# Editing a nanobody against molybdopterin synthase

The target was the molybdopterin synthase catalytic subunit from Methanobacteriales.

Target sequence: MVIKIVEKDDEYYEIQDLVDSLKKDKKIDESGAIFTFEGFVRGTEKSNEGEKIVDKMILTTPNKEKAQKDLEKIAESVKIKYGIFRVAIIHFIGEFYTGDPLFLTAVLGPHRNETLDALKEVIERTKFDVEFKKEEISSTGTKIIMAGG

Starting nanobody, numbered sequentially: EVQLVESGGGLVQAGDSLRLSCTASGRLFRRRRMAWFRQAPGKEREFVSVINTGSGSTDYADSVRGRFSISADSAKNTVYLQMNSLKPEDTAVYYCAVMRNLADESEYGEEDVYHWGQGTQVTVSS

Computed backbone of the complex, before any changes:
Amino acid sequence: MVIKIVEKDDEYYEIQDLVDSLKKDKKIDESGAIFTFEGFVRGTEKSNEGEKIVDKMILTTPNKEKAQKDLEKIAESVKIKYGIFRVAIIHFIGEFYTGDPLFLTAVLGPHRNETLDALKEVIERTKFDVEFKKEEISSTGTKIIMAGG
Amino acid sequence: EVQLVESGGGLVQAGDSLRLSCTASGRLFRRRRMAWFRQAPGKEREFVSVINTGSGSTDYADSVRGRFSISADSAKNTVYLQMNSLKPEDTAVYYCAVMRNLADESEYGEEDVYHWGQGTQVTVSS
């Protein structure tokens, strides 16, 4: 099972890497669905003051080991809850520019309904249950925006 | 721009040494697992050596273990294959490769390659 938090400038992965890894699973003959999700950095953000252009985004975690364990816990609980076979997660941290991949996940399961539900829960719990701190730097000025879902 | 460029091939005599280099774009190099494969005339392409440039972990095919050494210079996005005690049976086109594998060090097949270099010829005469 691939569950990783990686520095963006140290390692590079794509969604296809996760798909390829899942298709090598020993339960592939029982499998009928893979769903994938890629979160990536947006070039603009809306605020109370209107739309702004985002030049750079910085994502950190105060405790990488805890964040890693939280991701593993999410993956394991989702496998049991939905009866799916594997969850793969690669979450990047560091400095990002528009379009950079931020979060890659894929799930392998027997049928489409439970596999899709599993993906949705992985995405939501990663966003809200794992501690990340986000800062955005815009072309109209430098702002520090606290992390939040 | 995605590139993977080998150099250092040539004609040598049995017993000689030769060092191959492979330079990757930053994006390819950050996939971390880089390997050498080779293809002798009339044969299928076979694994030679792999390095994880993040951990430093290495592995070798049995036919070259103890004679070949793989290393990396991360500042230059380059991996090297030092080939010592060369034999005529080492004659092949040597390919640099970037691997797809995420976690499993035992997967060294052609199907696991993300990107191939163009190859460099090594010829070992007796």
């Amino acid at each position: 099972m691939v569950i990783k938090i990686v520095e963006k400038d140290d390692e590079y992965y794509e969604i296809q890497d996760l798909v390829d890894s899942l298709k090598k699973d020993k339960k592939i003959d029982e499998s009928g669905a893979i769903f994938t999700f890629e979160g990536f950095v947006r070039g603009t953000e809306k605020s109370n003051e209107g739309e702004k252009i985002v030049d750079k985004m910085i994502l950190t975690t105060p405790n990488k080991e805890k964040a890693q364990k939280d991701l593993e816990k999410i993956a394991e609980s989702v496998k049991i809850k939905y009866g799916i076979f594997r969850v793969a997660i690669i979450h990047f941290i560091g400095e990002f520019y528009t379009g950079d991949p931020l979060f890659l996940t894929a799930v392998l399961g027997p049928h489409r309904n439970e596999t899709l539900d599993a993906l949705k829960e992985v995405i939501e719990r990663t966003k809200f249950d794992v501690e990340f701190k986000k800062e955005e730097i815009s072309s109209t000025g430098t702002k520090i925006i606290m992390a939040g879902g | 721009e995605v590139q993977l460029v080998e150099s250092g091939g040539g004609l040598v005599q049995a017993g000689d040494s030769l060092r191959l280099s492979c330079t990757a774009s930053g994006r390819l190099f950050r996939r971390r697992r880089m390997a050498w494969f080779r293809q002798a005339p009339g044969k299928e392409r076979e694994f030679v050596s792999v390095i994880n440039t993040g951990s430093g972990s290495t592995d070798y095919a049995d036919s070259v273990r103890g004679r070949f050494s793989i290393s990396a210079d991360s500042a230059k996005n380059t991996v090297y294959l030092q080939m010592n005690s060369l034999k005529p049976e080492d004659t092949a086109v040597y390919y640099c490769a970037v691997m797809r594998n995420l976690a499993d060090e035992s997967e060294y097949g052609e199907e696991d390659v993300y990107h191939w270099g163009q190859g460099t010829q090594v010829t070992v005469s007796s």

All structures and outcomes here were computed from predictions of the interface, not measured.

## Step 1: N to D at position 52, N to P at 101, A to I at 103

Binder N101 in CDR3 grazed target K24, while N52 in CDR2 and A103 made no steady contact. For this binder, the edits were predicted to help binding, and the variant became the running best.

P101 packed against target Y13 and D17, I103 brushed K24, and D52 stayed unengaged. Binder R32 traded a hydrogen bond to target D10's backbone for a salt bridge with E11. Proline may have stiffened the loop in a useful shape, though its contribution was not isolated.

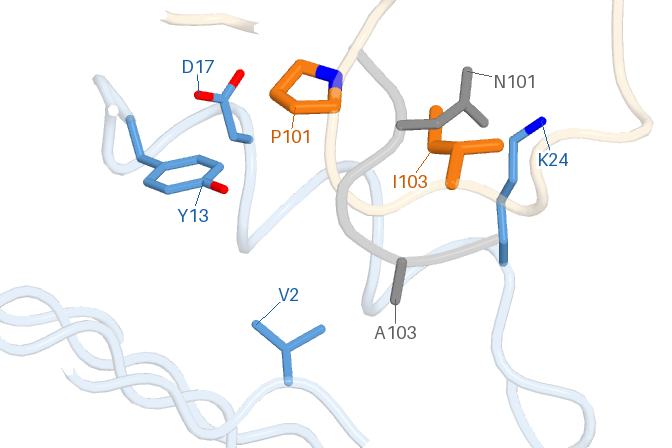
N to P at 101 and A to I at 103 (old gray, new orange), with target V2, Y13, D17 and K24 (blue). Dashes in these pictures mark polar contacts in a single prediction; the text follows the consensus of the predictions, so the two can differ.

## Step 2: L to M at position 102

L102 in CDR3 lay against target V2, Y13 and D17 and made a backbone hydrogen bond to S21. The edit appeared to impair predicted binding and was dropped.

Methionine additionally reached target L18 and I90 but lost the hydrogen bond. Touching more residues perhaps failed to repay that loss and methionine's greater flexibility.

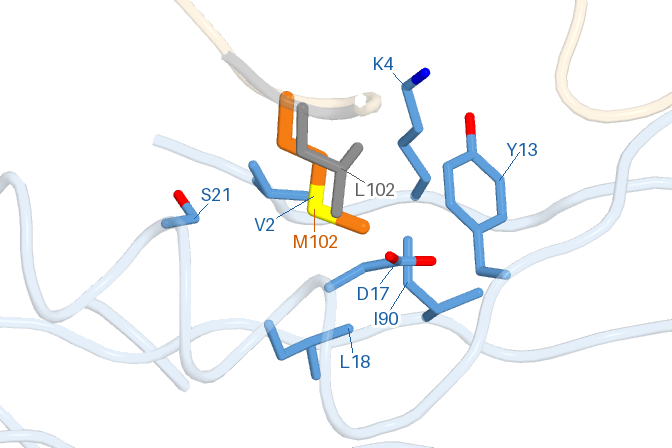
L to M at 102, with target V2, Y13, D17, L18, S21 and I90.

## Step 3: R to K at position 100

R100 in CDR3 formed a salt bridge with target D20. According to the model, the edit likely enhanced binding, and it was carried forward.

Lysine kept the positive charge but only grazed D20, so the contacts did not explain the gain.

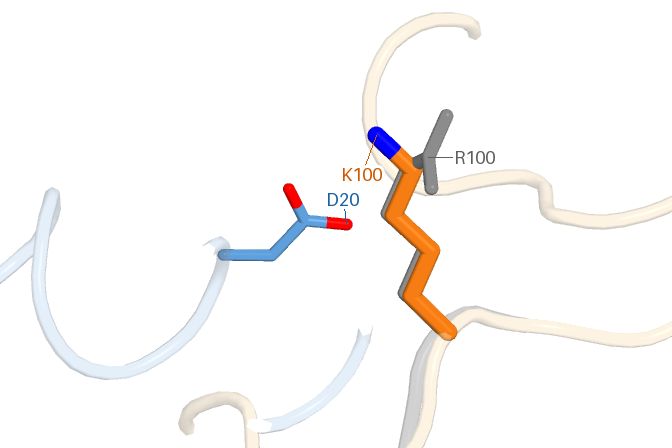
R to K at 100, with target D20.

## Step 4: G to L at position 54, E to P at 105

Neither G54 in CDR2 nor E105 in CDR3 touched the target steadily. For this binder, the pair helped predicted binding and joined the running best.

L54 rested against target E11, while P105 made no steady contact. Added packing or a stiffer, less acidic loop may have outweighed two drawbacks: binder R32 approached the like-charged target K4, and binder E107 lost a salt bridge with target K24. In this design's model, K100 formed a salt bridge with target D20.

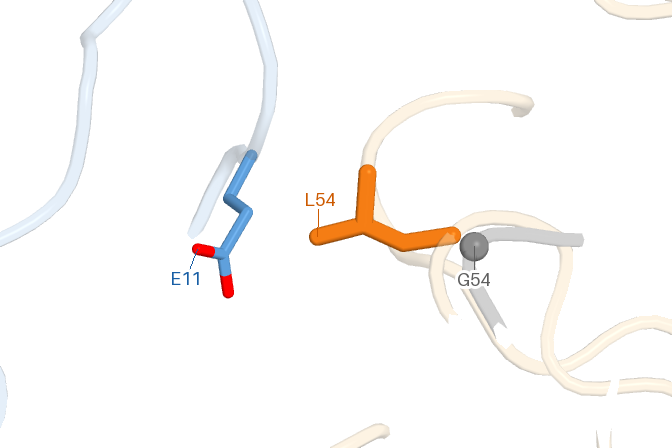
G to L at 54, with target E11.

## Step 5: R to N at position 27, L to V at 54, I to V at 103

R27 in CDR1 touched target Y12, L54 touched E11, and I103 touched D20 and K24. The edits appeared to weaken modelled binding and were discarded.

N27 still met target Y12, but V54 scarcely reached E11 and V103 shifted to S21 and K24. Salt bridges to target D20 and K24 and a hydrogen bond to E14 disappeared, suggesting that the shorter side chains seated the loops less well.

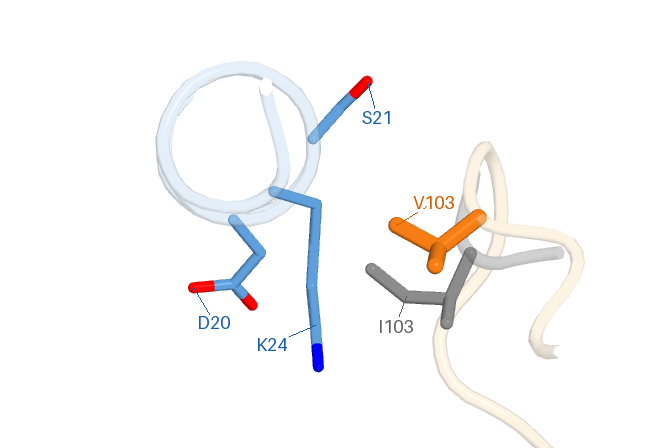
I to V at 103, with target D20, S21 and K24.

## Step 6: K to H at position 100, P to Y at 101, E to D at 107

Within CDR3, K100 paired with target D20, P101 lay against Y13 and D17, and E107 grazed K24. According to the model, the edits likely diminished binding greatly, so the running best stood.

H100 only brushed target D17 and D20, Y101 kept Y13 alone, and D107 had no steady partner. Binder D112 and Y114 lost their polar links too. Mostly neutral histidine and bulky tyrosine may have weakened the charge pairing and reshaped the loop.

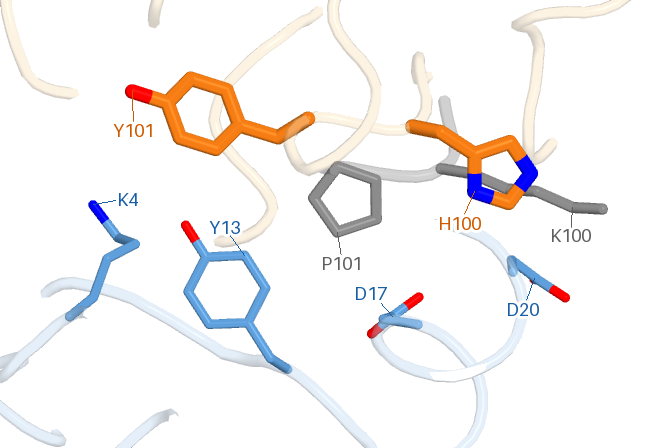
K to H at 100 and P to Y at 101, with target K4, Y13, D17 and D20.

## Step 7: R to D at position 27, R to S at 32, I to T at 103

R27 touched target Y12, R32 in CDR1 paired with E11, and I103 met D20 and K24. For this binder, the edits were predicted to hinder binding severely and were not kept.

D27 and S32 lost steady contact, while T103 moved to target S21. Removing two positive charges and adding a negative one probably suited this acidic surface poorly.

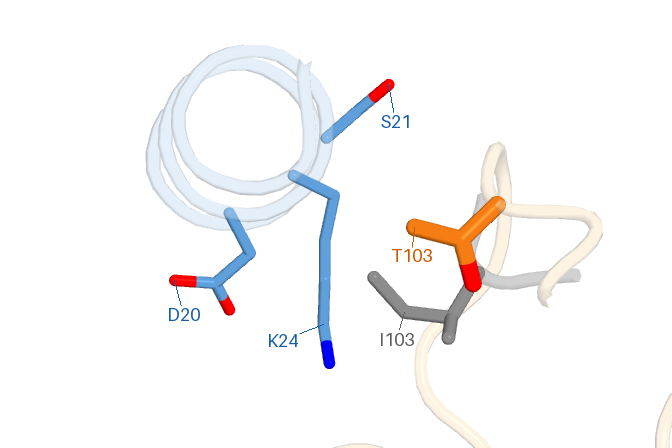
I to T at 103, with target D20, S21 and K24.

## Step 8: R to N at position 31, K to R at 100

R31 in CDR1 lay against target Y12 and formed a salt bridge with D17, while K100 paired with D20. The edits appeared to impair predicted binding sharply and were dropped.

The variant could not be placed reliably on the target. Since earlier designs had accommodated R100, losing R31 was the likelier main cause.

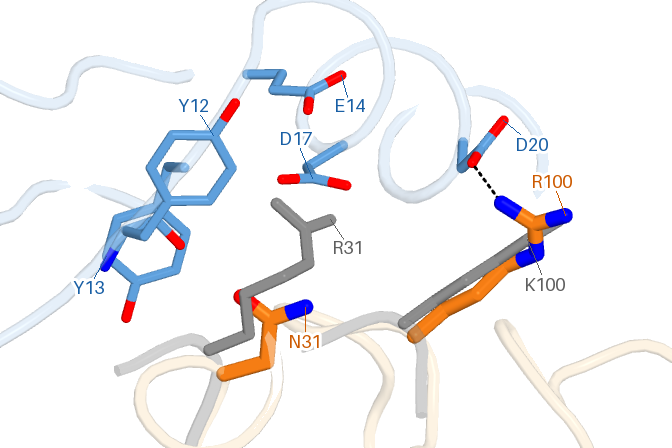
R to N at 31 and K to R at 100, with target Y12, D17 and D20.

## Step 9: R to Y at position 31

Binder R31 offered packing to target Y12 and a complementary charge to D17. The model indicated that this edit likely reduced binding greatly, so arginine stayed.

Tyrosine kept the Y12 contact and hydrogen-bonded to target E14, but the D17 salt bridge vanished, and binder I103 and Y114 lost some packing. This single edit suggested that a neutral aromatic ring could not stand in for the charge.

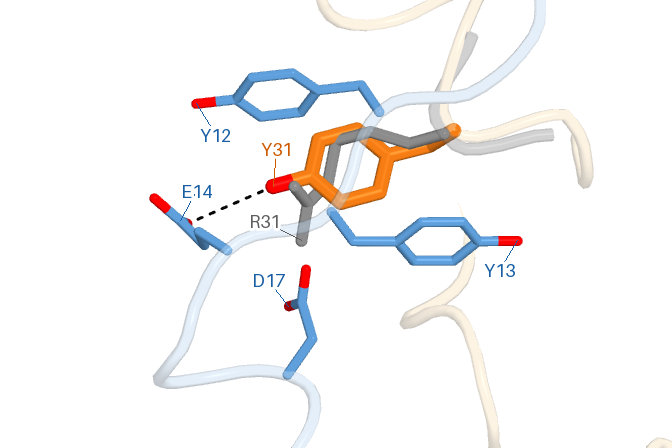
R to Y at 31, with target Y12, Y13, E14 and D17.

## Step 10: R to K at position 30, L to V at 54, Y to H at 114

R30 in CDR1 ran along target D9 through Y12, sharing a backbone hydrogen bond with Y12. L54 touched target E11, and Y114 in CDR3 packed and hydrogen-bonded with E14. For this binder, the edits hindered computed binding and were set aside.

K30 preserved those contacts and added a hydrogen bond to target D9's backbone. However, V54 lost E11 and H114 only skimmed E14, which more plausibly explained the decline.

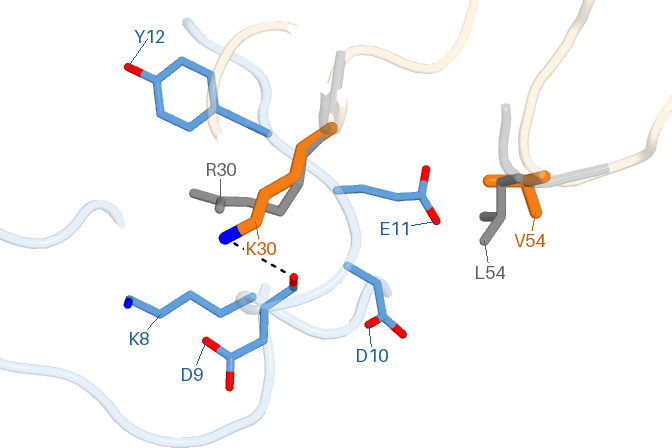
R to K at 30 and L to V at 54, with target K8 through Y12.

## Step 11: L to D at position 54, P to Q at 101

L54 rested on target E11, and P101 on Y13 and D17. In the prediction, the pair appeared to damage binding badly, leaving the running best unchanged.

Q101 retained its packing and hydrogen-bonded to target Y12's backbone, but D54 disengaged, and K100 and I103 lost their hold on target D20. Aspartate may have been repelled by E11, and glutamine may have loosened CDR3.

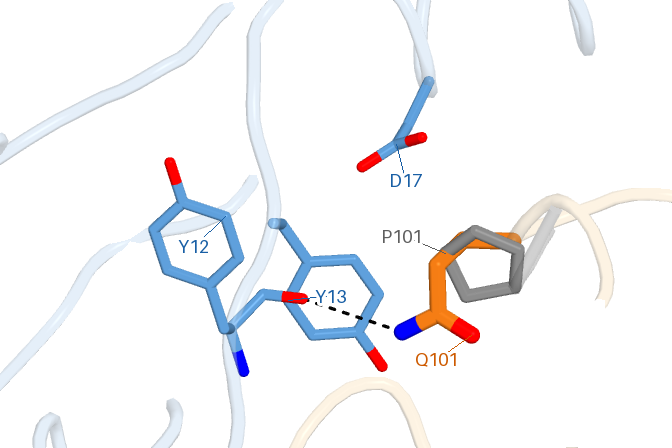
P to Q at 101, with target Y12, Y13 and D17.

## Step 12: R to K at position 32, P to G at 101, Y to G at 114

R32 paired with target E11 near K4, P101 met Y13 and D17, and Y114 engaged E14. By the model's account, the edits likely diminished binding steeply, and none was retained.

No dependable pose emerged, leaving the new contacts unknown. The glycines may have removed packing surface while making CDR3 too mobile.

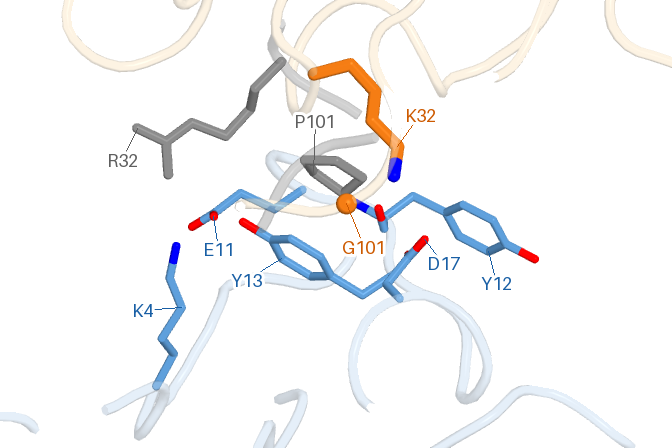
R to K at 32 and P to G at 101, overlaid on the earlier pose, with target K4, E11, Y13 and D17.

## Step 13: R to I at position 27, R to F at 31

Both binder arginines touched target Y12, and R31 also paired with D17. For this binder, the edits were expected to hinder binding heavily and were discarded.

The model could not settle on a placement. Hydrophobic groups might suit Y12, but they could not supply the charge that this acidic region seemed to favor.

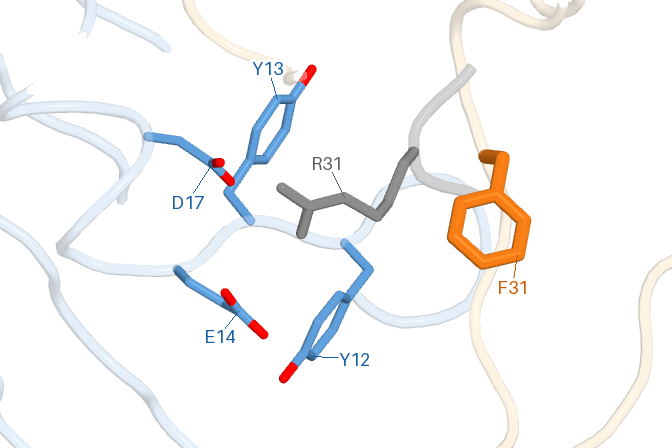
R to F at 31, overlaid on the earlier pose, with target Y12, Y13, E14 and D17.

## Step 14: R to G at position 32, L to I at 102, I to V at 103

R32 paired with target E11, L102 nestled among V2, Y13, D17 and L18, and I103 met D20 and K24. The edits appeared to impair modelled binding severely, so the running best held.

The pose was too uncertain to read. A missing salt bridge, altered branching at 102 and a smaller residue at 103 could each have contributed.

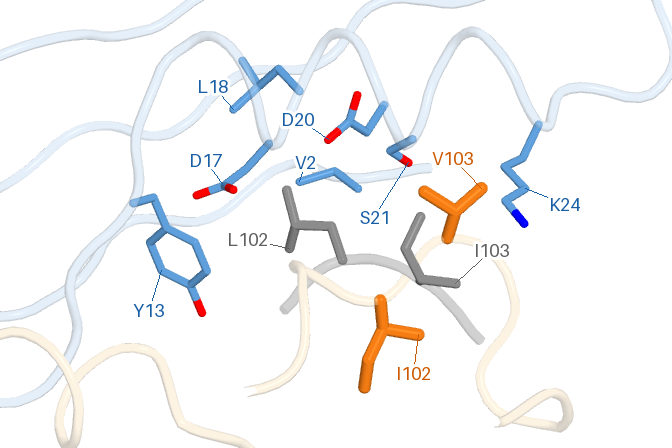
L to I at 102 and I to V at 103, overlaid on the earlier pose, with target V2, Y13, L18, D20 and K24.

## Step 15: R to K at position 30, R to M at 31, D to E at 112

R30 lined target D9 through Y12, R31 engaged Y12 and D17, and D112 in CDR3 paired with K24. According to the model, the edits likely weakened binding greatly, and they were dropped.

K30 kept most contacts and E112 kept the salt bridge, but M31 lost target D17 and merely grazed Y12. Links to target D20 and E14 also broke. The missing charge at 31 was again a plausible cause.

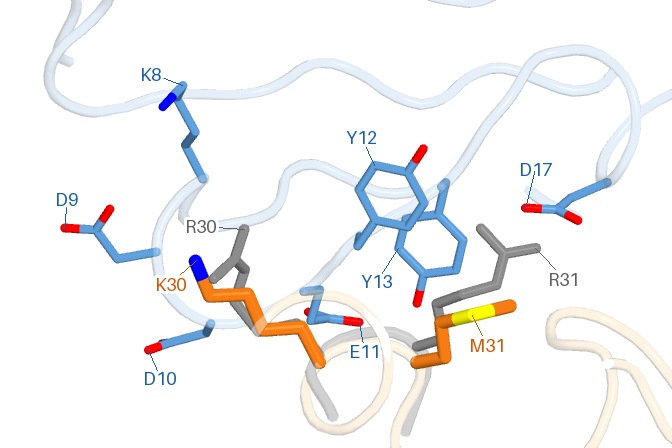
R to K at 30 and R to M at 31, with target K8 through Y13 and D17.

## Step 16: R to H at position 30, K to N at 100

R30 stretched along target D9 through Y12, and K100 paired with D20. For this binder, the edits were predicted to hinder binding strongly and were not adopted.

H30 retained only the backbone hydrogen bond to target Y12. N100 turned to target D17, packing against it and bonding to its backbone, while Y114 lost E14. New contacts elsewhere apparently could not offset the lost packing and positive charges.

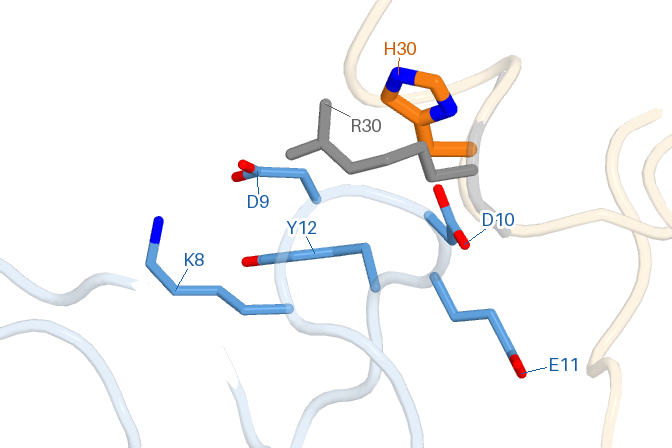
R to H at 30, with target K8 through Y12.

## The final design and what the target wanted

The overall best came from step 4. It carried N to D at position 52, G to L at 54, R to K at 100, N to P at 101, A to I at 103 and E to P at 105. Its predicted binding was far better than the starting nanobody's, with moderate confidence in the interface.

Final sequence: EVQLVESGGGLVQAGDSLRLSCTASGRLFRRRRMAWFRQAPGKEREFVSVIDTLSGSTDYADSVRGRFSISADSAKNTVYLQMNSLKPEDTAVYYCAVMKPLIDPSEYGEEDVYHWGQGTQVTVSS

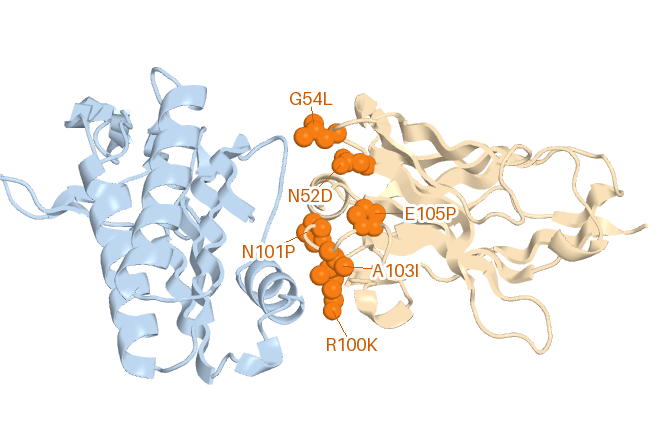
The final complex, with the target pale blue, the binder pale orange and changed side chains as orange spheres.

The predictions favored a positively charged CDR1 against the target's acidic loop and adjoining helix. The clearest case was binder R31, against target Y12 and D17, since every variant replacing it fared far worse. Binder R30 lined target D9 through Y12, R27 touched Y12, and R32 paired with E11, where L54 added packing.

In CDR3, they favored lysine over arginine at 100, beside target D20, and leucine over methionine at 102, against target V2, Y13 and L18. Support was less direct for rigid P101 on target Y13 and D17, hydrophobic I103 on D20 and K24, an acid at 112 facing K24, and Y114 hydrogen-bonding to E14, because these changed only in combinations.

The predictions disfavored variants that stripped positive charge from CDR1 or position 100, replaced P101, or shortened the side chains at 54, 103 or 114, even when new contacts formed.